Nanobody design against the bacillithiol system redox-active protein YtxJ

The target is YtxJ from a Hydrogenedentes bacterium, possibly a single domain of it: MEELTTPEAAEAFLVRHGDAPVLVFKHSTRCPISAAALRRTEAWLAAKGDDAPPAARVNVVECRAVSNYLSERLGVSHASPQAFLCRSGRPFWHASHGAITGEALDGVETRGIPE

The starting nanobody, numbered sequentially along its chain like the target, is: EVKLVESGGGLVQPGGSLRLSCAASGSISGLLYTGWYRQTPGKQRDLVADINRFGSAIYGDSVKGRFTISRDNTKNTVYLQMNSLKPEDTAVYYCYGYAQSQGFYWGQGTQVTVSS

Structure prediction before any mutation:
């Protein structure tokens, strides 16, 4: 999972893969709830293998500028832990805390821009 | 349920301007983003611009610097100001919105024609 430490890196990650889904995870490094959600997300990525979306993480306390950028850029109020699925620089799914599960991710991974 | 209605299309000369409006029948605050796609016959829809709840906008490469998207939450309306129009901007412009649980909402489209 790539670590995003600047707003420029976050923007580049959001758009680098075009219409292919990407995962962004907002992590609080000292929060057990965030650690558990991160482990569930990493397990889901590992289970997908070569089908896993590219994934990136922000450590929200250490990199607050990136965390703030993502809230404004994606149009979703801050939470940590918080996960996004995005394509073409736009979120199509987000969840926070206990809602970040492999089941939730499986349920949305195939959604895209129809038509 | 949100219903989107476009207006402001028409015929304009190259170099001219148009302002498109997209009025929503429900609150646009529940949409992750609202914006515009355009389509020429026989081609896929291309992103023109969209804007999220906090005013962050994305533009298609071919319209950057010429088009400006904005939103007025009190009127539940999104606007597309199109300046320096070119013949290649000729298309049907569709307003759209996206909600996580419902997917896309599409308007019926408004024709923009740029011709001398």
């Amino acid at each position: 999972m790539e670590e995003l430490t600047t707003p420029e890196a976050a923007e580049a990650f959001l758009v680098r893969h075009g219409d292919a889904p990407v995962l962004v995870f907002k992590h609080s490094t000292r929060c057990p709830i965030s650690a558990a959600a991160l482990r569930r997300t990493e397990a889901w990525l590992a289970a997908k293998g070569d089908d896993a979306p590219p994934a990136a993480r922000v450590n929200v306390v250490e990199c607050r500028a990136v965390s703030n950028y993502l809230s404004e850029r994606l149009g979703v109020s801050h939470a940590s832990p918080q996960a996004f699925l995005c394509r073409s620089g736009r979120p199509f799914w987000h969840a926070s805390h206990g809602a970040i599960t492999g089941e939730a991710l499986d349920g949305v991974e195939t959604r895209g821009i129809p038509e | 349920e949100v219903k989107l209605v476009e207006s402001g299309g028409g015929l304009v000369q190259p170099g001219g301007s148009l302002r498109l409006s997209c009025a929503a029948s429900g609150s646009i605050s529940g949409l992750l983003y609202t914006g515009w796609y355009r389509q020429t016959p026989g081609k896929q829809r291309d992103l023109v611009a969209d804007i999220n709840r906090f005013g962050s906008a994305i533009y298609g490469d071919s319209v950057k610097g010429r088009f400006t998207i904005s939103r007025d939450n009190t009127k539940n309306t999104v606007y597309l100001q199109m300046n320096s129009l070119k013949p290649e901007d000729t298309a049907v412009y569709y307003c759209y919105g996206y909600a996580q649980s419902q997917g896309f909402y599409w308007g019926q489209g408004t024709q923009v024609t740029v011709s001398s």

All structures and outcomes here are computed predictions, and none has been tested experimentally.

Round 1 applies Asp50→Asn, Asn52→Val, Phe54→Glu and Phe104→Ser to the starting design, the first reference. In CDR2, Asp50 forms a salt bridge with target Arg90, Asn52 hydrogen-bonds to the backbone of target Glu72 and Arg73, and Phe54 covers target Ser71, Glu72 and Gly75 through Ser77. In CDR3, Phe104 rests on target Pro114. The variant scores far below the reference and has no reliable pose. Losing a charge pair, a hydrogen-bonding amide and two rings together probably removes too much support.

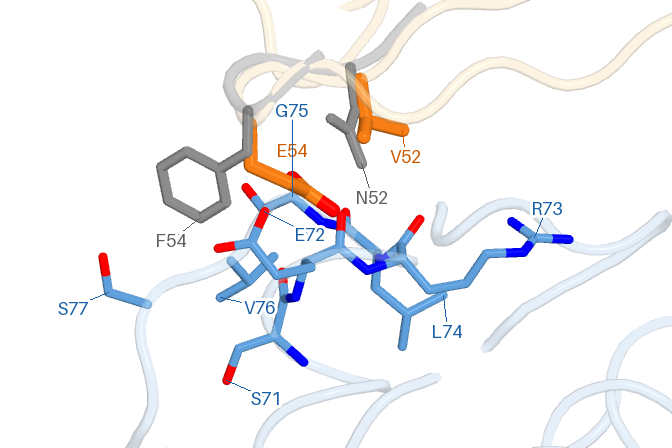
Phe54→Glu and Asn52→Val beside target Ser71 through Ser77, with old side chains gray, new ones orange and target residues blue. Each close-up shows one of several predicted models, with close polar atoms joined by dashes; the text counts only contacts that most of the models share.

Round 2 pairs Arg53→Lys in CDR2 with Ser101→Tyr in CDR3. Arg53 hydrogen-bonds to the backbone of target Gly75, while Ser101 has no lasting contact. The result is a better predicted binder and becomes the reference. Lys53 only grazes target Gly75 and Ser77, and Tyr101 brushes target Trp93 and Arg111. Such faint contacts do not explain the gain.

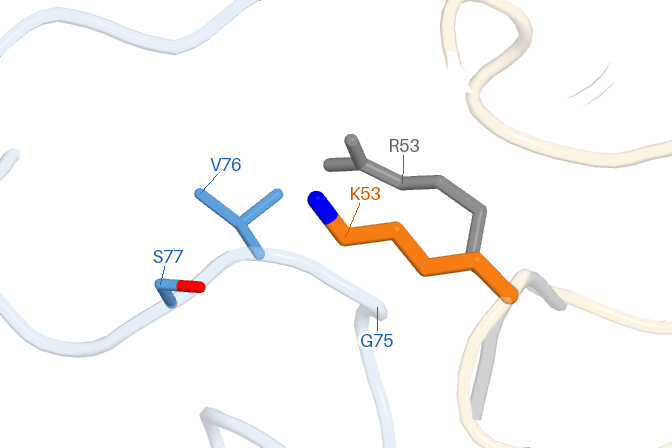
Arg53→Lys near target Gly75, Val76 and Ser77.

Round 3 tests Leu32→Phe in CDR1 and Phe104→Leu. Leu32 lies against target Pro91 and Phe92, and Phe104 against target Pro114. This design scores far below the reference, with no dependable placement. Both positions stay hydrophobic, so side-chain shape seems to matter at one or both.

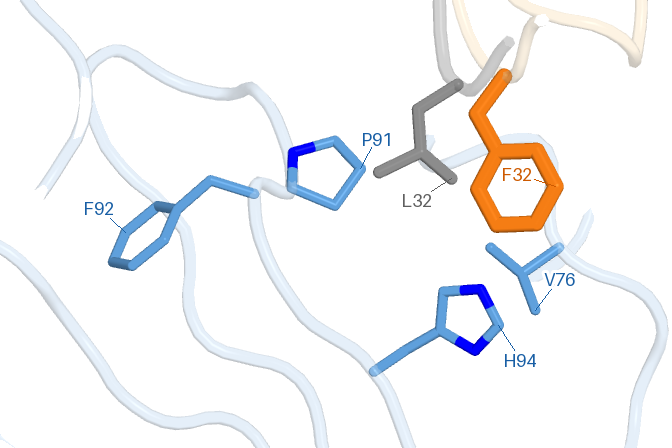
Leu32→Phe near target Val76, Pro91, Phe92 and His94.

Round 4 makes two CDR2 edits, Phe54→Trp and Ile58→Gln. Phe54 covers the target patch around Gly75, and Ile58 leans on target Arg90. The variant is a far poorer predicted binder whose position is uncertain. The larger indole may fit badly, or glutamine may be a poor partner for Arg90.

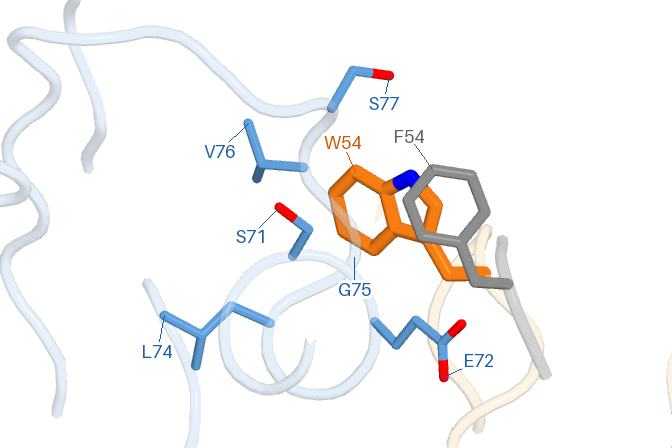
Phe54→Trp beside target Ser71, Glu72 and Leu74 through Ser77.

Round 5 combines Lys53→Arg, Phe54→Leu, Ala99→Gln and Tyr101→Ser. Lys53 and Tyr101 touch the target lightly, Ala99 in CDR3 makes no steady contact, and Phe54 spans the patch around target Gly75. The combination scores far below the reference. Arg53 regains its hydrogen bond, but Leu54 reaches only target Gly75, Gln99 and Ser101 find no partner, and binder Leu32 loses target Phe92. The reduced coverage at position 54 is a plausible contributor.

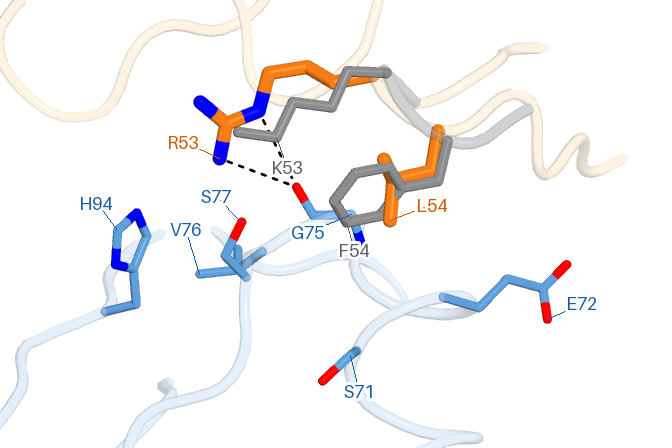
Phe54→Leu and Lys53→Arg near target Ser71, Glu72, Gly75 through Ser77 and His94.

Round 6 introduces Tyr33→Met, Asn52→Leu, Phe54→Ser and Gln100→Thr. Tyr33 in CDR1 contacts target Arg90, and Asn52 and Phe54 hold the target segment around Gly75. Gln100 in CDR3 lies against target Trp93 and His94, with hydrogen bonds to His94 and Arg111. A far poorer predicted binder results, without a credible pose. Contacts in all three loops change at once, so the cause cannot be located.

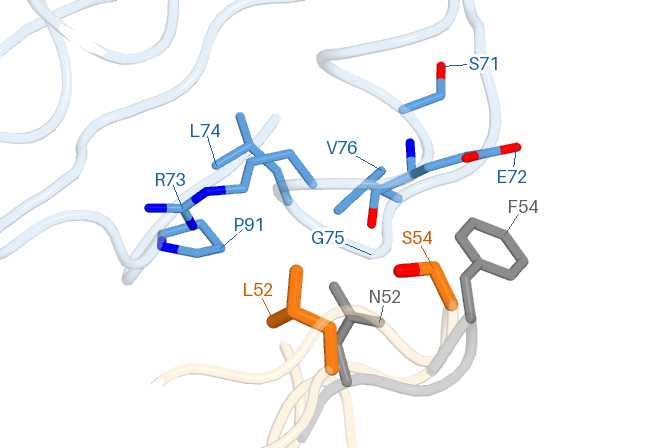
Asn52→Leu and Phe54→Ser near target Ser71 through Val76 and Pro91.

Round 7 exchanges aromatics through Tyr33→Trp and Phe54→Tyr, at residues that touch target Arg90 and the target's Gly75 patch, respectively. The design falls far below the reference, and its docking is unresolved. Both edits add bulk, which suggests that at least one site has little room to spare.

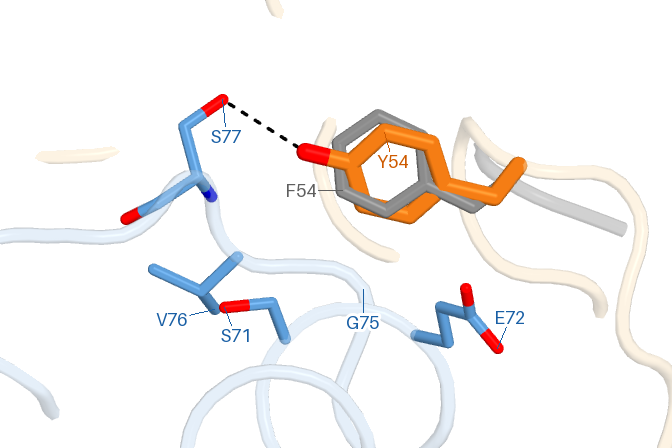
Phe54→Tyr beside target Ser71, Glu72 and Gly75 through Ser77.

Round 8 makes the single edit Phe104→Val, replacing the ring that rests on target Pro114. The variant is a far poorer predicted binder and no longer docks convincingly. Aromatic faces stack well against proline, and a short, branched valine probably cannot substitute, although the ring may also support the nanobody's own loop.

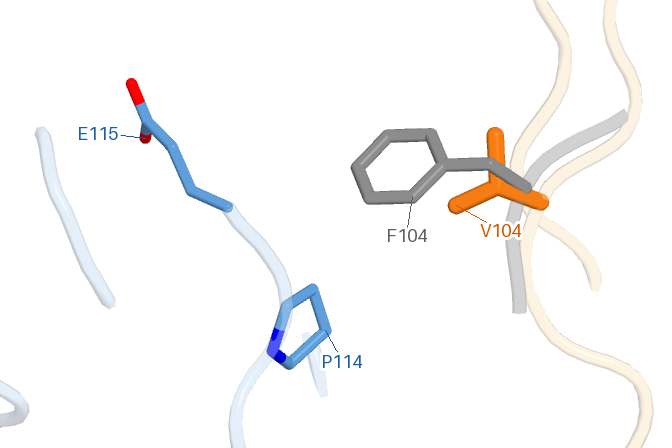
Phe104→Val near target Pro114 and Glu115.

Round 9 changes only Ile58→Arg, where the isoleucine leans on target Arg90. The new design scores above the reference and replaces it. Arg58 still lies against target Arg90 and adds a hydrogen bond to the backbone of target Ser88, while binder Asp50 and Ser56 gain backbone hydrogen bonds with Arg90. These bonds apparently outweigh the closeness of two positive charges, which Asp50 may partly offset.

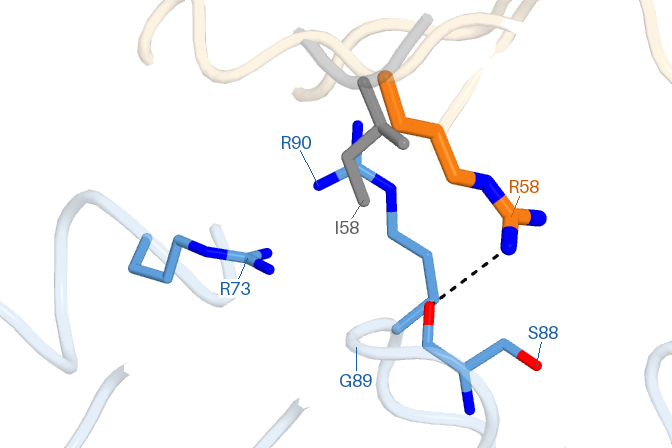
Ile58→Arg near target Arg73, Ser88, Gly89 and Arg90.

Round 10 brings together Asp50→Trp, Asn52→Asp, Tyr98→Gln and Phe104→Trp. Asp50 pairs with target Arg90, Asn52 bonds to the backbone of target Glu72 and Arg73, and Phe104 now just grazes target Pro114. Tyr98 in CDR3 lies on target Phe92 and bonds to its backbone. The variant scores far below the reference and lacks a trustworthy pose. The missing acid at position 50 is one of several possible causes.

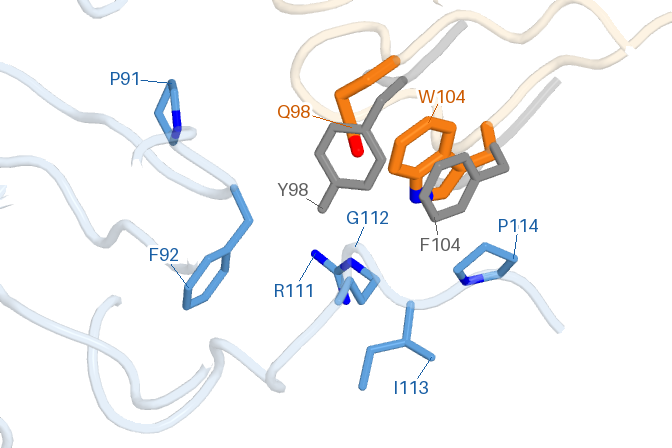
Phe104→Trp and Tyr98→Gln near target Pro91, Phe92 and Arg111 through Pro114.

Round 11 consists of Lys53→Arg, Arg58→Ile, Ala99→Gln and Tyr101→Ser. Lys53 brushes target Gly75 and Ser77, Arg58 engages target Ser88 and Arg90, Ala99 has no steady partner, and Tyr101 now rests on target Trp93. This is a far poorer predicted binder. The hydrogen bonds gained in round 9 and the Tyr101 contact disappear, although binder Arg53 bonds to target Gly75 and binder Tyr96 to target Arg90. Undoing both earlier gains probably explains much of the drop.

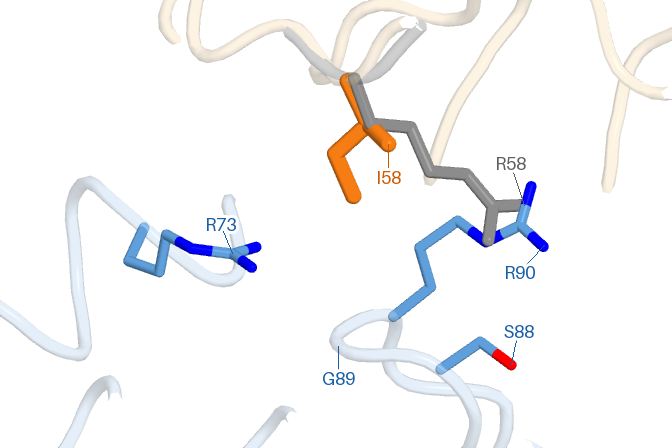
Arg58→Ile near target Arg73 and Ser88 through Arg90.

Round 12 applies Phe54→Tyr, Ser56→Asp, Arg58→Thr and Phe104→Tyr. Phe54 covers the target's Gly75 patch, Ser56 in CDR2 touches target Arg73 and Arg90, Arg58 contacts target Ser88 and Arg90, and Phe104 skims target Pro114. The design lands far below the reference, with no well-defined complex. Threonine is likely too short to reach Ser88, and the added ring hydroxyls may also fit poorly.

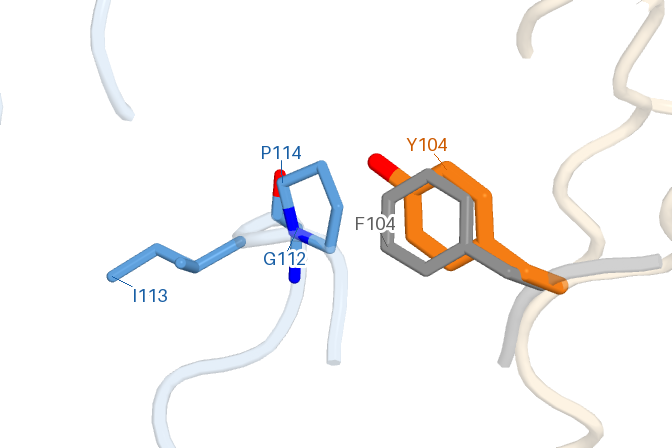
Phe104→Tyr near target Gly112, Ile113 and Pro114.

Round 13 tests Asn52→Thr and Gln100→Glu. Asn52 bonds to the backbone of target Glu72 and Arg73, while Gln100 lies on target Trp93 and bonds to target His94 and Arg111. The variant is a poorer predicted binder. Thr52 keeps the Glu72 bond and touches target Leu74 and Gly75, but Glu100 only rests against His94. Binder Tyr33 gains a bond to the backbone of target Pro91, whereas binder Leu32 loses target Pro91 and Phe92, and Asp50 loses its backbone bond. The net loss of contacts may account for the decline.

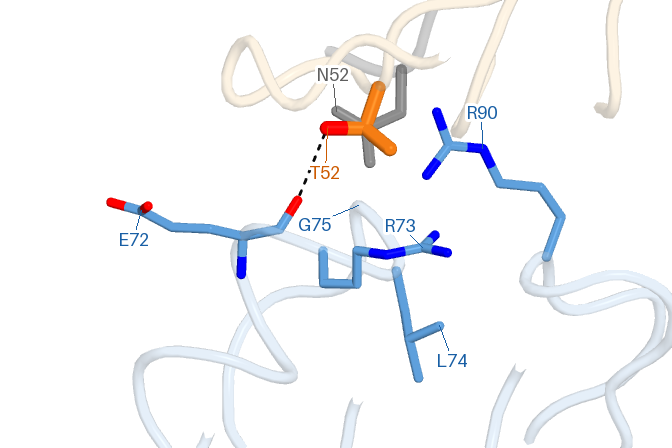
Asn52→Thr beside target Glu72 through Gly75 and Arg90.

Round 14 repeats Asn52→Thr and Gln100→Glu and adds Leu32→Asn and Tyr98→Trp. Asn52 and Gln100 start with the contacts just described, Leu32 touches target Pro91 and Phe92, and Tyr98 engages Phe92. The design scores above the reference, and all four edits are carried forward. Asn32 bonds to the backbone of target Gly75, while Trp98 covers Pro91 and Phe92 and keeps the backbone bond to Phe92. Thr52 bonds to target Glu72, Glu100 bonds to target His94, and binder Phe104 reaches Phe92. Comparison with round 13 credits the edits at 32 and 98 as a pair. The indole plausibly takes over the leucine's packing, leaving position 32 free for a polar contact.

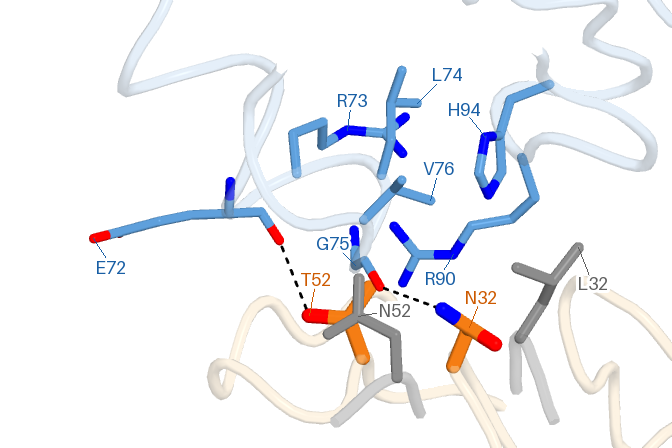
Asn52→Thr and Leu32→Asn near target Glu72 through Val76, Arg90 and His94.

Round 15 combines Asp50→Ser, Phe54→Tyr, Trp98→Arg and Phe104→Leu. Asp50 pairs with target Arg90, Phe54 touches target Glu72, Gly75 and Val76, Trp98 covers target Pro91 and Phe92, and Phe104 meets target Phe92, Ile113 and Pro114. The outcome is a far poorer predicted binder with no settled pose. Removing the salt bridge along with both rings around Phe92 is a likely reason.

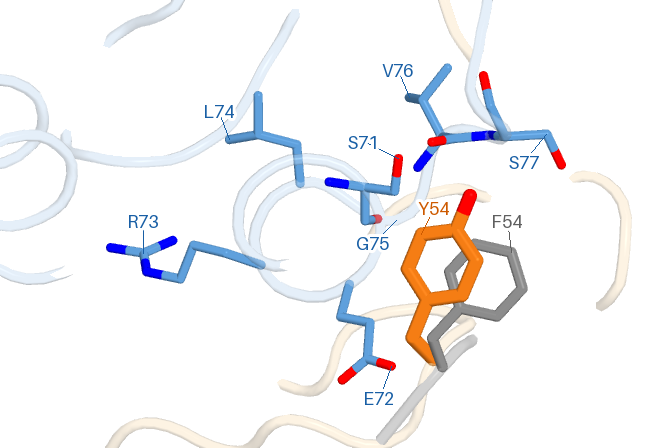
Phe54→Tyr beside target Ser71 through Ser77.

Round 16 isolates Arg58→Gly. The arginine bonds to the backbone of target Ser88 and lies against target Arg90, close to the like charges of Arg90 and Arg73. The variant scores far below the reference and cannot be placed reliably. Any relief from repulsion seems small beside the lost contacts, and glycine may also loosen the binder's backbone.

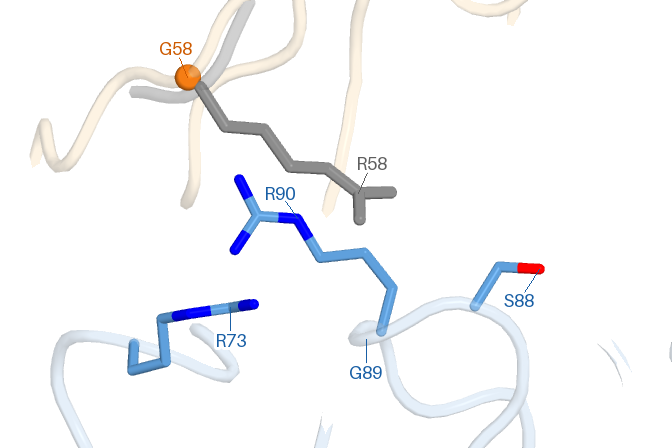
Arg58→Gly near target Arg73 and Ser88 through Arg90.

Round 17 makes one edit, Asp50→Thr, at the residue that forms a salt bridge with target Arg90. It yields a far poorer predicted binder of uncertain orientation. Threonine is similar in size but neutral, which points to the negative charge as the important feature.

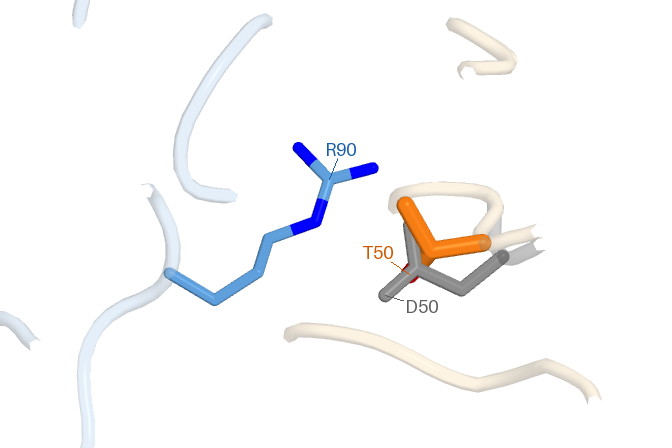
Asp50→Thr near target Arg90.

Round 18 pairs Phe54→Ser with Tyr101→Gln. Phe54 contacts target Glu72, Gly75 and Val76, and Tyr101 now rests on target His94. The design scores far below the reference. The pose shifts, neither new residue holds a contact, binder Thr52 loses target Glu72 and Gly75, and binder Arg58 loses its bond to target Ser88. One or both rings probably help keep the other contacts in register.

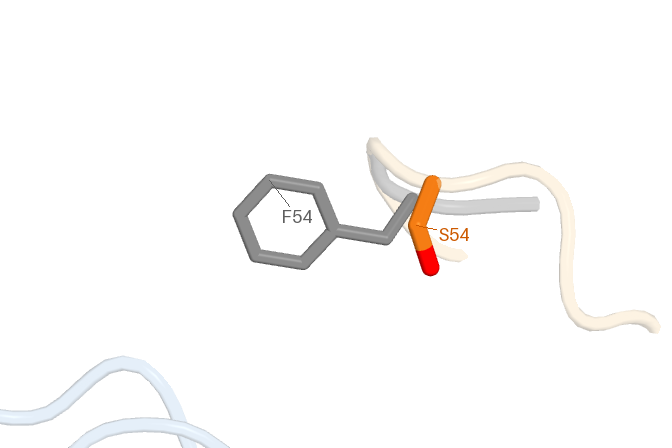
Close-up of the edit Phe54→Ser.

Round 19 applies Asp50→Leu, Phe54→Tyr, Ser56→Thr and Phe104→Ile. Asp50 and Ser56 engage target Arg90, with Ser56 also touching target Arg73, while Phe54 and Phe104 sit by target Gly75 and Pro114, respectively. The variant is a far poorer predicted binder, and its pose is unreliable. Rounds 8 and 17 suggest that losing either the ring at 104 or the acid at 50 could suffice.

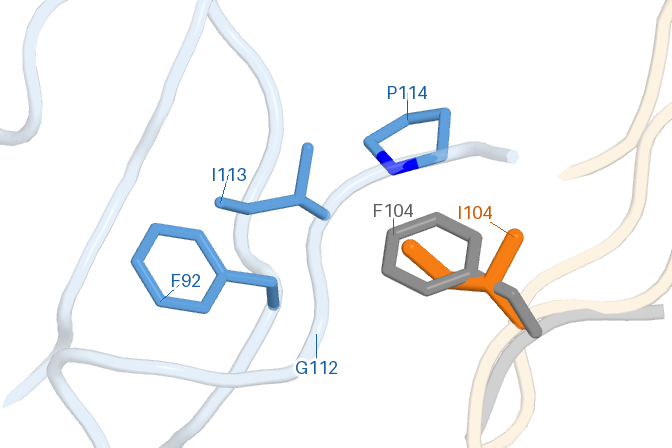
Phe104→Ile near target Phe92 and Gly112 through Pro114.

The best design is that of round 14, a far better predicted binder than the start, with a confidently modelled interface. It carries Leu32→Asn, Asn52→Thr, Arg53→Lys, Ile58→Arg, Tyr98→Trp, Gln100→Glu and Ser101→Tyr.

Its sequence is: EVKLVESGGGLVQPGGSLRLSCAASGSISGLNYTGWYRQTPGKQRDLVADITKFGSARYGDSVKGRFTISRDNTKNTVYLQMNSLKPEDTAVYYCYGWAEYQGFYWGQGTQVTVSS

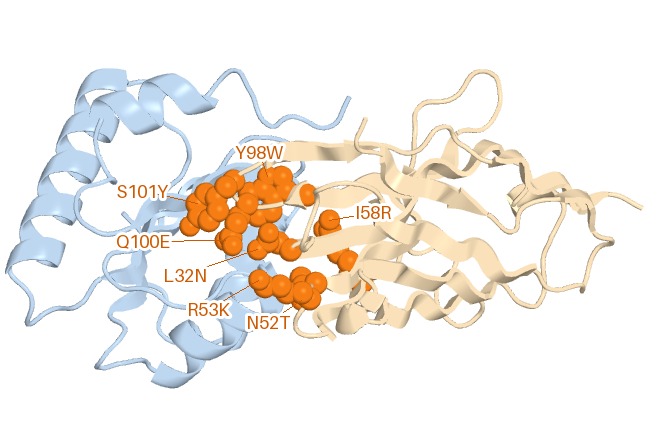
The final complex, with the target pale blue, the binder pale orange and side chains that differ from the start as orange spheres.

Around target Arg90, the predictions favor an acid at binder position 50 and a long hydrogen-bond donor, arginine, at 58, with Tyr33 and Ser56 alongside. Across target Pro91, Phe92, Ile113 and Pro114, they favor aromatic packing from binder Trp98 and Phe104, joined by framework Trp106. Along target Glu72 through Val76, they favor phenylalanine at binder position 54 and small polar residues at 32 and 52 that bond to the backbone. Binder Glu100 and Tyr101 meet target His94, though Thr52 and Glu100 are favored only in company with Asn32 and Trp98.

The clearest edits to avoid are those that neutralize binder Asp50, strip the side chain from Arg58 or shrink Phe104, since each kind is very costly alone. Every variant replacing Phe54, even with another aromatic, is also a far poorer predicted binder, although that position is never changed by itself.